The starting design was a 112-residue nanobody against a DUF982 domain-containing protein from Fererhizobium litorale.

Target sequence: MVLKVWDSPVVFVDGKGIETITSTSSALRYLIENWAPDCGPLHLMAREVCMDVLEDLADREDARAAFVAAIEELGGTLMQ

Starting nanobody: EVQLVESGGGLVQAGGSLRLSCVASGITVASALLAWYRQPPGNERDWVATIYRSLTEYADSVKGRFTVSRDNAKNTLYLQMNSLEPEDTATYYCWDYVKRIWGQGTLVTVSS

Structure prediction before any mutation:
């Protein structure tokens, strides 16, 4: 039981269309699967925060905020 | 109510150092996801550094010269800026990612 669902989803546009991420576990999967050598430092921060949250060492809403920052760093278009 | 108040800015010669402070109320700095940003005159705000618990990340342009730290007893976030360059001239802001609150900023001017 490690989904860590957020109070509100993050909705954004990437190269494959509209993405909706609702949980810390889904966010971590997205960050890992969309890793590139030139990903910035906020991408790395978001991965670490998500892992801490899934280990019950941090608040799930902190992971959401870190994930939003990582999407903005990549130039993703947030729909909120 | 959450408030962030920056201080410590001023005029300094290139090569010099400054330490900025961000005093917080309404949040606990020890556990908050916080950043420093800066806005050069006539430009948009640029990310400088982010801290979360034991995790820190820095923009490439400041890595090795700037250090983020905290004093949890004073609920204060710091930015130690060393080897300052004229390009570091900006108004510096602290930011809370979760609360989405900016401070009012503190001006740093680096003269050549």
């Amino acid at each position: 039981m490690v989904l860590k669902v957020w109070d509100s989803p993050v909705v954004f546009v990437d190269g494959k269309g509209i993405e909706t991420i609702t949980s810390t576990s889904s966010a971590l999967r997205y960050l890992i699967e969309n890793w590139a050598p030139d990903c910035g430092p906020l991408h790395l921060m978001a991965r670490e925060v998500c892992m801490d949250v899934l280990e019950d060492l941090a608040d799930r809403e902190d992971a959401r905020a870190a994930f939003v920052a990582a999407i903005e760093e990549l130039g993703g278009t947030l729909m909120q | 109510e959450v408030q962030l108040v920056e201080s410590g800015g001023g005029l300094v010669q290139a090569g010099g150092s400054l330490r900025l402070s961000c005093v917080a109320s309404g949040i606990t700095v020890a556990s908050a996801l916080l950043a420093w940003y800066r806005q050069p005159p006539g430009n948009e705000r640029d990310w400088v550094a982010t801290i979360y618990r034991s995790l820190t990340e820095y923009a490439d342009s400041v890595k090795g010269r700037f250090t983020v730290s905290r004093d949890n007893a004073k609920n204060t976030l710091y930015l130690q800026m060393n080897s300052l360059e004229p390009e570091d001239t900006a108004t510096y802001y602290c930011w809370d990612y979760v609360k989405r609150i900016w401070g009012q900023g503190t001006l740093v001017t680096v003269s050549s």

Residues are numbered sequentially along each chain, not by an antibody scheme. All structures and outcomes here reflect how a prediction model saw the interface, and none was measured in a lab.

The nanobody sat across two helical stretches of the target and the loop between them. Framework Trp47 and CDR2 residues Thr50, Leu55 and Glu57 covered the first stretch, around target Pro41, Leu42, Met45 and Glu48. Tyr52, also in CDR2, lay against target Val49, Ala58 and Asp62 and hydrogen-bonded to Asp62. On the second stretch, CDR1 Leu33 rested on Ala65 and Ala66, while CDR3 Tyr97 and Val98 met Ala69 and Asp62, respectively. Each candidate was compared with the parent, meaning the best design up to that point.

## Candidate 1: Y97R

Y97R was strongly disfavored by the calculation. Tyr97 had rested against target Ala69, but with arginine the model could not place the nanobody reliably, so there were no new contacts to interpret. A flexible, charged side chain is plausibly a poor cover for a small nonpolar residue.

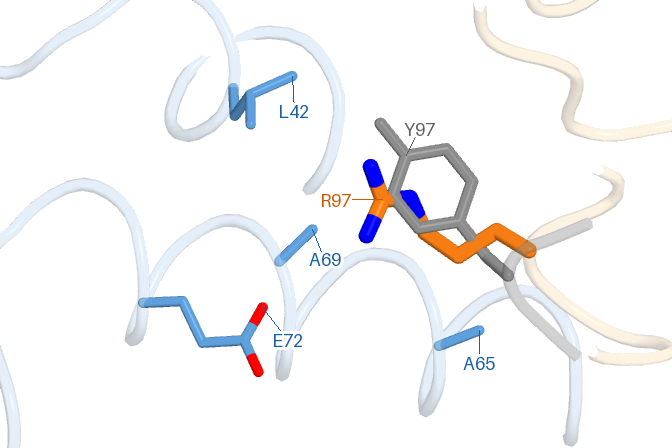
Y97R near target Leu42, Ala65, Ala69 and Glu72, with the old side chain gray, the new one orange and target residues blue. Throughout, dashed lines are the polar contacts of just the one model drawn; a bond that most other predictions lack is treated as absent in the text.

## Candidate 2: E57W

E57W was predicted to improve binding and became the parent. Glu57 had lain against target Pro41 and Met45, whereas Trp57 covered Met45, Glu48 and Val49 and hydrogen-bonded to Glu48. An indole probably suits this spot because it offers a broad nonpolar face plus an NH donor.

Elsewhere, binder Arg53 gained a salt bridge to target Asp52, Tyr97 reached Met45 and Val98 reached Ala65. Thr50 lost target Leu42, and Leu55 drew back from Glu48.

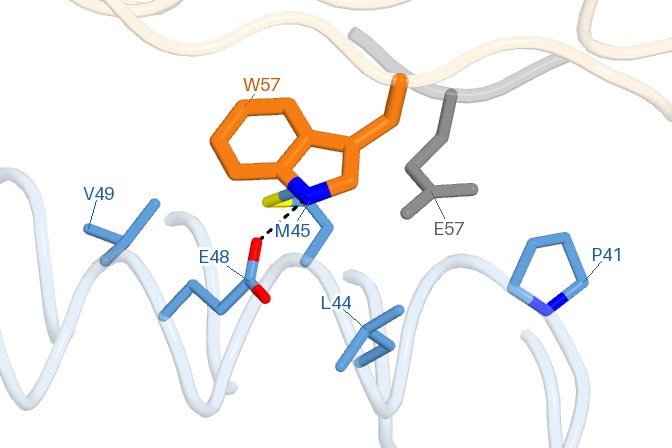
E57W with target Pro41, Leu44, Met45, Glu48 and Val49.

## Candidate 3: Y52R

Y52R scored far below the parent. Tyr52 had spanned target Val49, Ala58 and Asp62, with a hydrogen bond to the last. Arginine exchanged all of this for contact and a salt bridge with target Asp52. Binder Trp57 also shifted toward Pro41, losing Val49 and its bond to Glu48. The new charge pair apparently could not replace a well-seated ring.

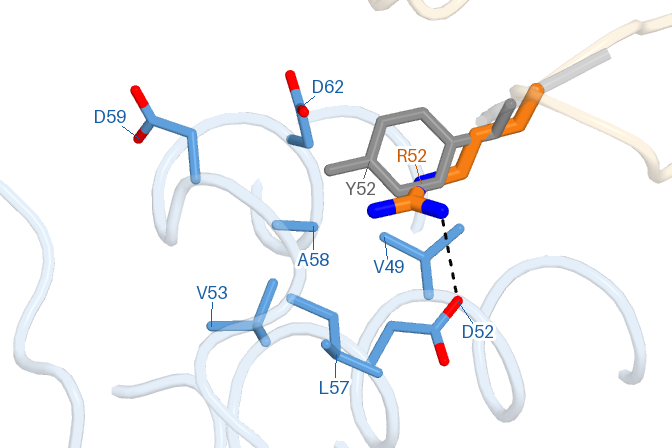
Y52R with target Val49, Asp52, Ala58, Asp62 and neighboring residues.

## Candidate 4: Y97L

With Y97L, predicted binding was much impaired. Tyrosine had lain against target Met45 and Ala69, while leucine only grazed those two and Ala65. Being nonpolar was evidently not enough, and the position seems to need the reach and flat face of the ring.

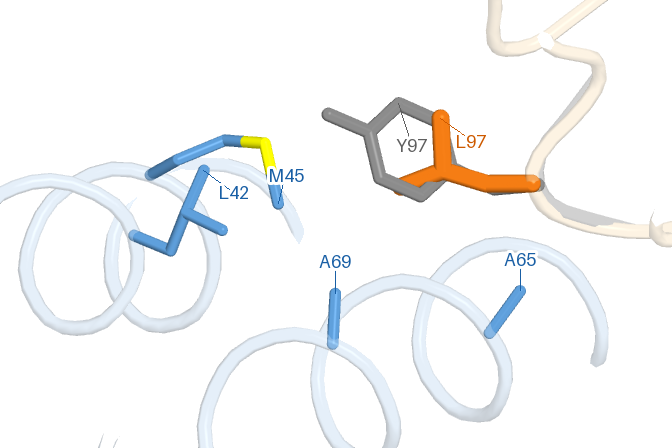
Y97L with target Leu42, Met45, Ala65 and Ala69.

## Candidate 5: R100D

R100D was expected to reduce affinity. In the parent, CDR3 Arg100 formed a salt bridge with target Glu72. Aspartate, shorter and of the same charge as Glu72, made no lasting contact. Binder Leu33 and Val98 also lost Ala65, and Trp57 lost Val49, so the cost may have extended beyond the missing bridge.

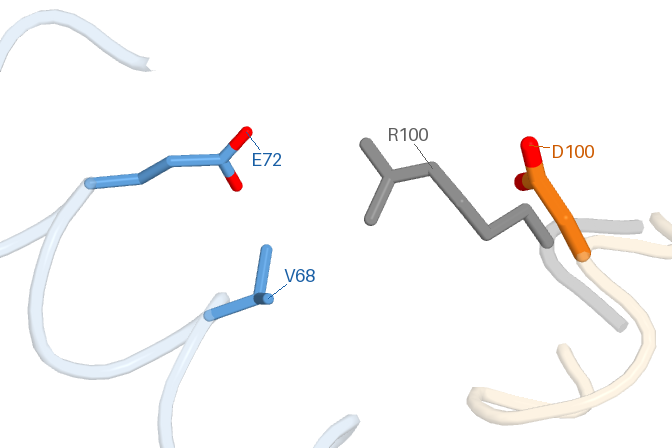
R100D with target Val68 and Glu72.

## Candidate 6: W57F

W57F gave a poorer predicted binder. Phenylalanine kept target Met45 but settled toward Pro41 and Leu44, leaving Glu48 and Val49, and its ring has no donor for the Glu48 hydrogen bond. Binder Tyr52 moved its contact and hydrogen bond from Asp62 to Asp52, while Leu33 traded Ala65 for Met45. Tryptophan's size and NH therefore seemed to matter beyond aromaticity.

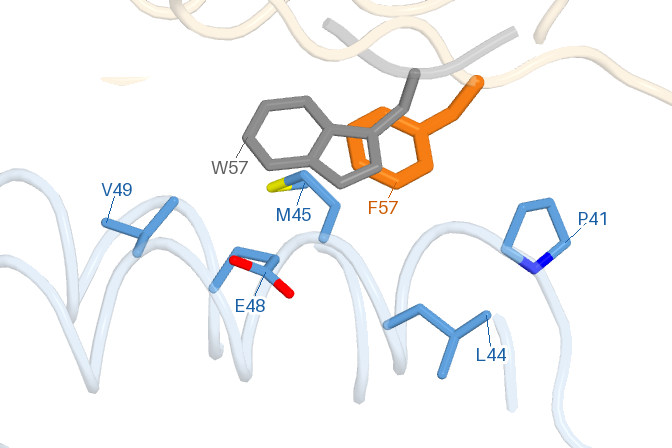
W57F with target Pro41, Leu44, Met45, Glu48 and Val49.

## Candidate 7: R53Q

R53Q scored about level with the parent and was not kept. Arg53, in CDR2, had formed a salt bridge to target Asp52, touched Leu57 and Ala58, and hydrogen-bonded to the Leu57 backbone. Glutamine retained only the backbone bond, which suggests that the bridge and the other contacts added little.

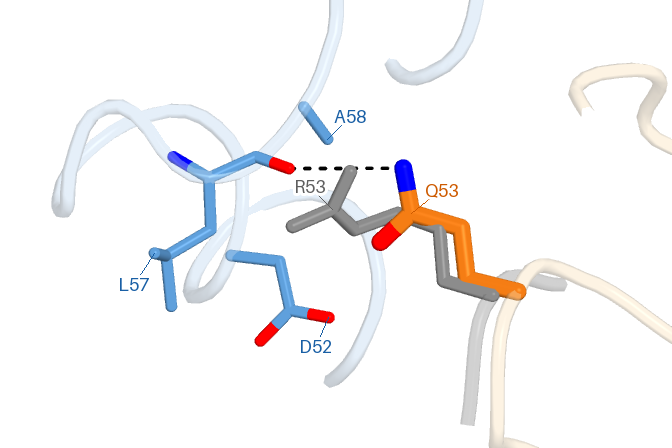
R53Q with target Asp52, Leu57 and Ala58.

## Candidate 8: R100N

The calculation disfavored R100N. The salt bridge to target Glu72 disappeared, and asparagine found no stable partner. Since this side chain is neutral, charge repulsion was not needed to produce a penalty here. Losing arginine's reach and positive charge appeared sufficient.

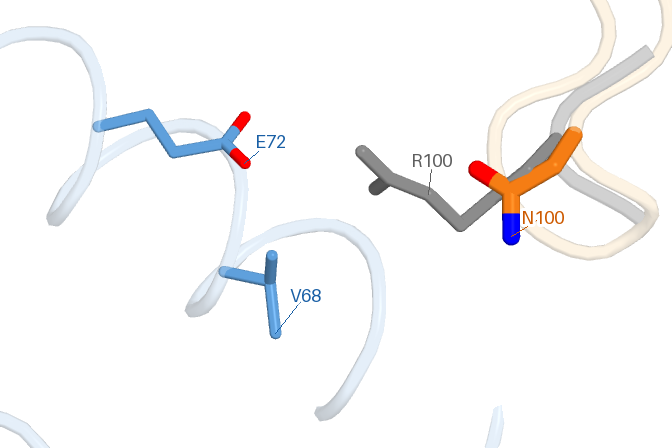
R100N with target Val68 and Glu72.

## Candidate 9: L55R

L55R was expected to enhance affinity and was carried forward alongside E57W. Leu55 had only brushed target Glu48, but arginine lay against it and formed salt bridges with both Glu48 and Asp52. These acids are about one helical turn apart, a good spacing for a single long, positive side chain. Binder Tyr52 gained a hydrogen bond to the target Asp59 backbone. Arg53 gave up its own bridge to Asp52, which the glutamine variant had already suggested was dispensable.

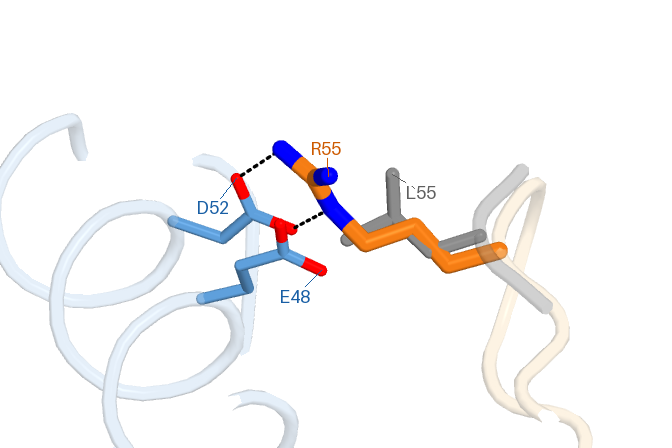
L55R with target Glu48 and Asp52.

## Candidate 10: R100H

R100H scored below the new parent. Histidine lost the salt bridge to target Glu72 and did not engage the target consistently, and binder Val98 slipped off Ala65. Shorter than arginine and mostly uncharged at neutral pH, histidine probably lacked the same qualities as asparagine.

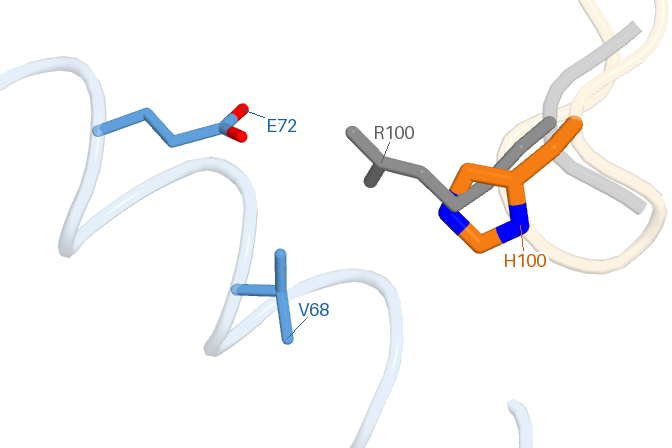
R100H with target Val68 and Glu72.

## Candidate 11: R55N

R55N was predicted to impair binding. Both salt bridges went, leaving asparagine in only faint contact with target Asp52. Binder Tyr52 lost its bond to the Asp59 backbone, and Trp57 gained contact with Glu48 but lost Val49. With leucine and asparagine both behind arginine, the advantage seemed to come from charge and length rather than polarity alone.

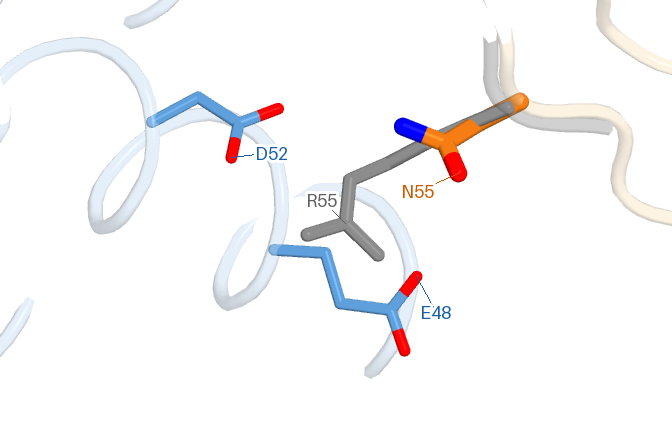
R55N with target Glu48 and Asp52.

## Candidate 12: L33G

L33G was a far poorer predicted binder. Leu33 had covered target Ala65 and Ala66, and with glycine the model found no dependable arrangement of the complex. Removing the side chain may have left a gap over the alanines or loosened CDR1, but there were no contacts to distinguish these explanations.

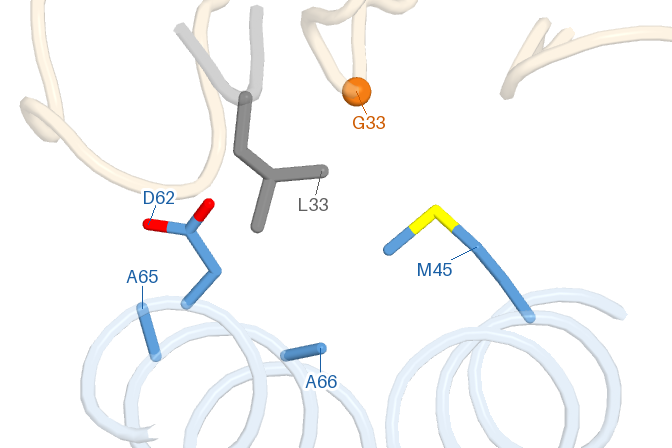
L33G with target Met45, Asp62, Ala65 and Ala66.

## Candidate 13: W57E

W57E, restoring the original residue, was disfavored by the calculation. Glutamate returned to target Pro41 and Met45, giving up Val49 and the hydrogen bond to Glu48, and binder Tyr52 lost its bond to the Asp59 backbone. Contacts gained by Thr50 with Leu42 and by Arg55 with Met45 apparently did not compensate. Tryptophan thus kept its advantage with Arg55 present.

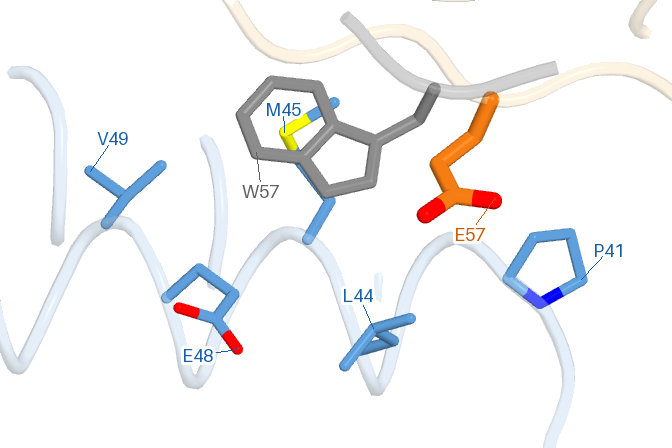
W57E with target Pro41, Leu44, Met45, Glu48 and Val49.

## Candidate 14: L33H

L33H was expected to reduce affinity sharply. Histidine kept target Ala66 but not Ala65. Binder Val98 came away from both Asp62 and Ala65, and Arg55 no longer lay against Glu48. A flat, polar ring probably fitted the two alanine methyl groups less well than leucine did, disturbing other contacts in turn.

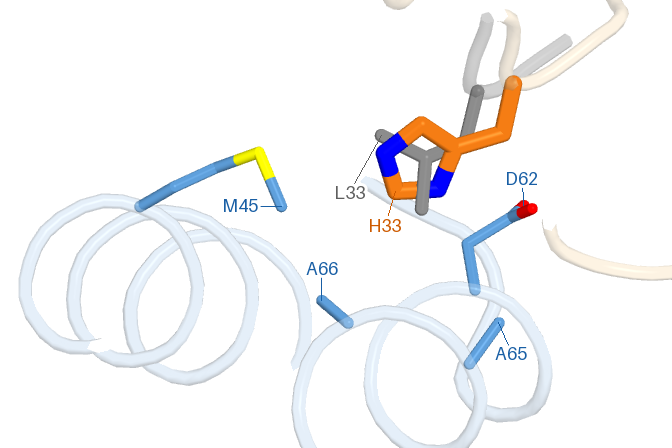
L33H with target Met45, Asp62, Ala65 and Ala66.

## Candidate 15: S31V

S31V left predicted binding essentially unchanged, and the parent stayed. At this CDR1 position, serine and valine alike only skimmed target Asp62. The extra nonpolar bulk presumably had nothing close enough to cover.

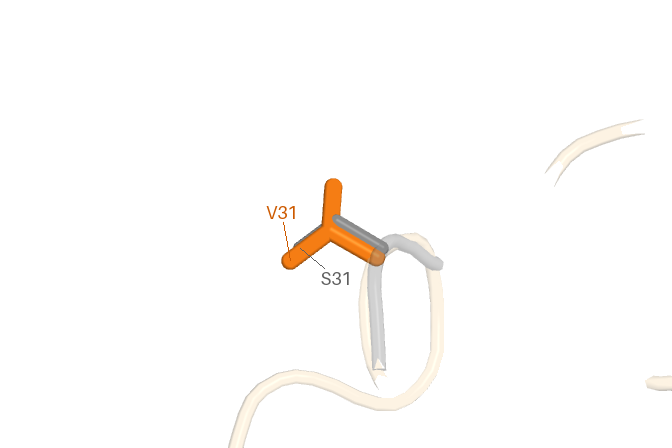
S31V, with no target residue near enough to be drawn.

## Candidate 16: L33V

L33V scored well below the parent, by a large margin. Valine, one carbon shorter and branched nearer the backbone, touched target Asp62 instead of Ala65 and Ala66. In CDR2, Tyr52 lost its bond to the Asp59 backbone, Arg53 lost Ala58, and Trp57 lost its bond to Glu48. Together with glycine and histidine, this suggested that leucine's particular length and shape helped seat the whole interface.

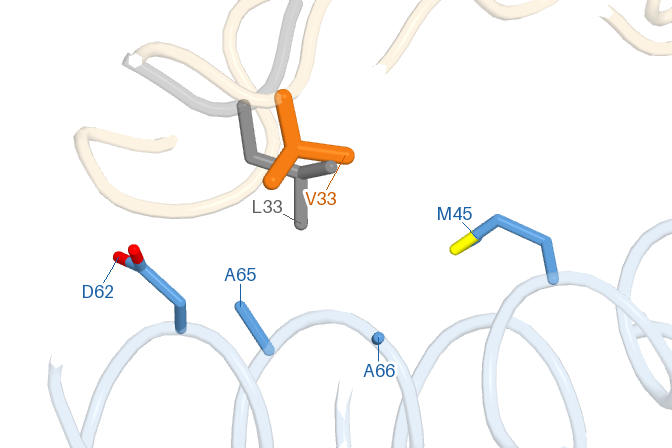
L33V with target Met45, Asp62, Ala65 and Ala66.

## Candidate 17: Y97R

Y97R, now on the parent carrying Trp57 and Arg55, was predicted to impair binding severely. This time contacts could be read: in place of tyrosine's firm contact with target Met45 and Ala69, arginine only skimmed those residues, Leu42 and Ala65. Binder Trp57 gained contact with Glu48, but Tyr52 lost its Asp59 backbone bond, Arg53 lost Ala58 and Val98 lost Ala65. Like leucine, arginine seemed unable to fill this nonpolar patch as the ring had.

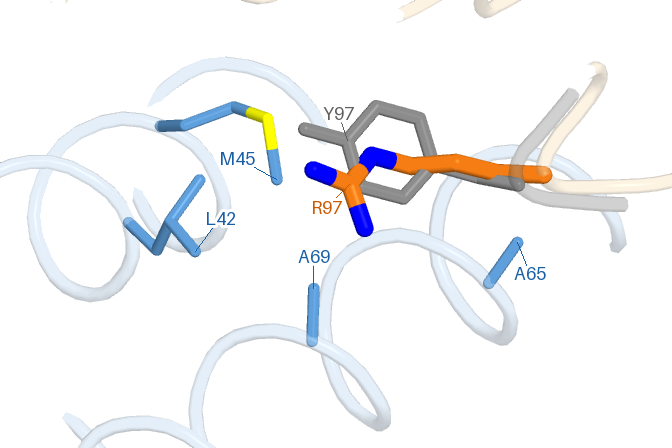
Y97R with target Leu42, Met45, Ala65 and Ala69.

## The final design and what the target wants

The best design overall was candidate 9, carrying L55R/E57W. It scored far above the starting nanobody, and its interface was predicted with confidence.

Final nanobody: EVQLVESGGGLVQAGGSLRLSCVASGITVASALLAWYRQPPGNERDWVATIYRSRTWYADSVKGRFTVSRDNAKNTLYLQMNSLEPEDTATYYCWDYVKRIWGQGTLVTVSS

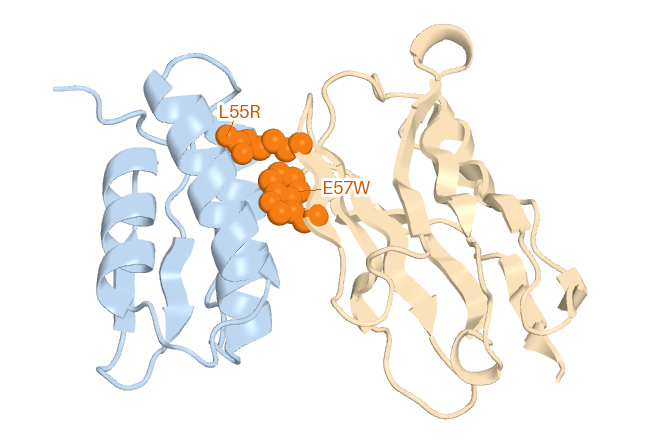
The final complex, with the target pale blue, the binder pale orange and the side chains changed by L55R/E57W as orange spheres.

The predictions favored close-fitting side chains over the target's nonpolar helical surface. That meant leucine at binder position 33 for Ala65 and Ala66, and tyrosine at 97 for Met45 and Ala69. Tyrosine at 52 covered Val49 and Ala58 while hydrogen-bonding to Asp62 and the Asp59 backbone. Substitutions at these three positions carried the largest predicted penalties. Position 57 was best served by tryptophan, which covered Met45 and Val49 and also bonded to Glu48.

Next to that surface, the calculation favored long, positive side chains where they could reach the target's acids: binder Arg55 for Glu48 and Asp52, and Arg100 for Glu72. Binder positions 31 and 53 each tolerated the one substitution tried. Trp47, Thr50 and Val98 also contacted the target but were never varied, so their preferences remain unknown.

The changes to avoid, on these predictions, were smaller or polar residues at 33, the loss of tyrosine at 52 or 97, phenylalanine or glutamate at 57, and shorter, neutral or acidic residues in place of Arg55 or Arg100. Although the target's face is rich in acids, arginine was disfavored wherever it displaced a well-fitted tyrosine, even when it made a salt bridge.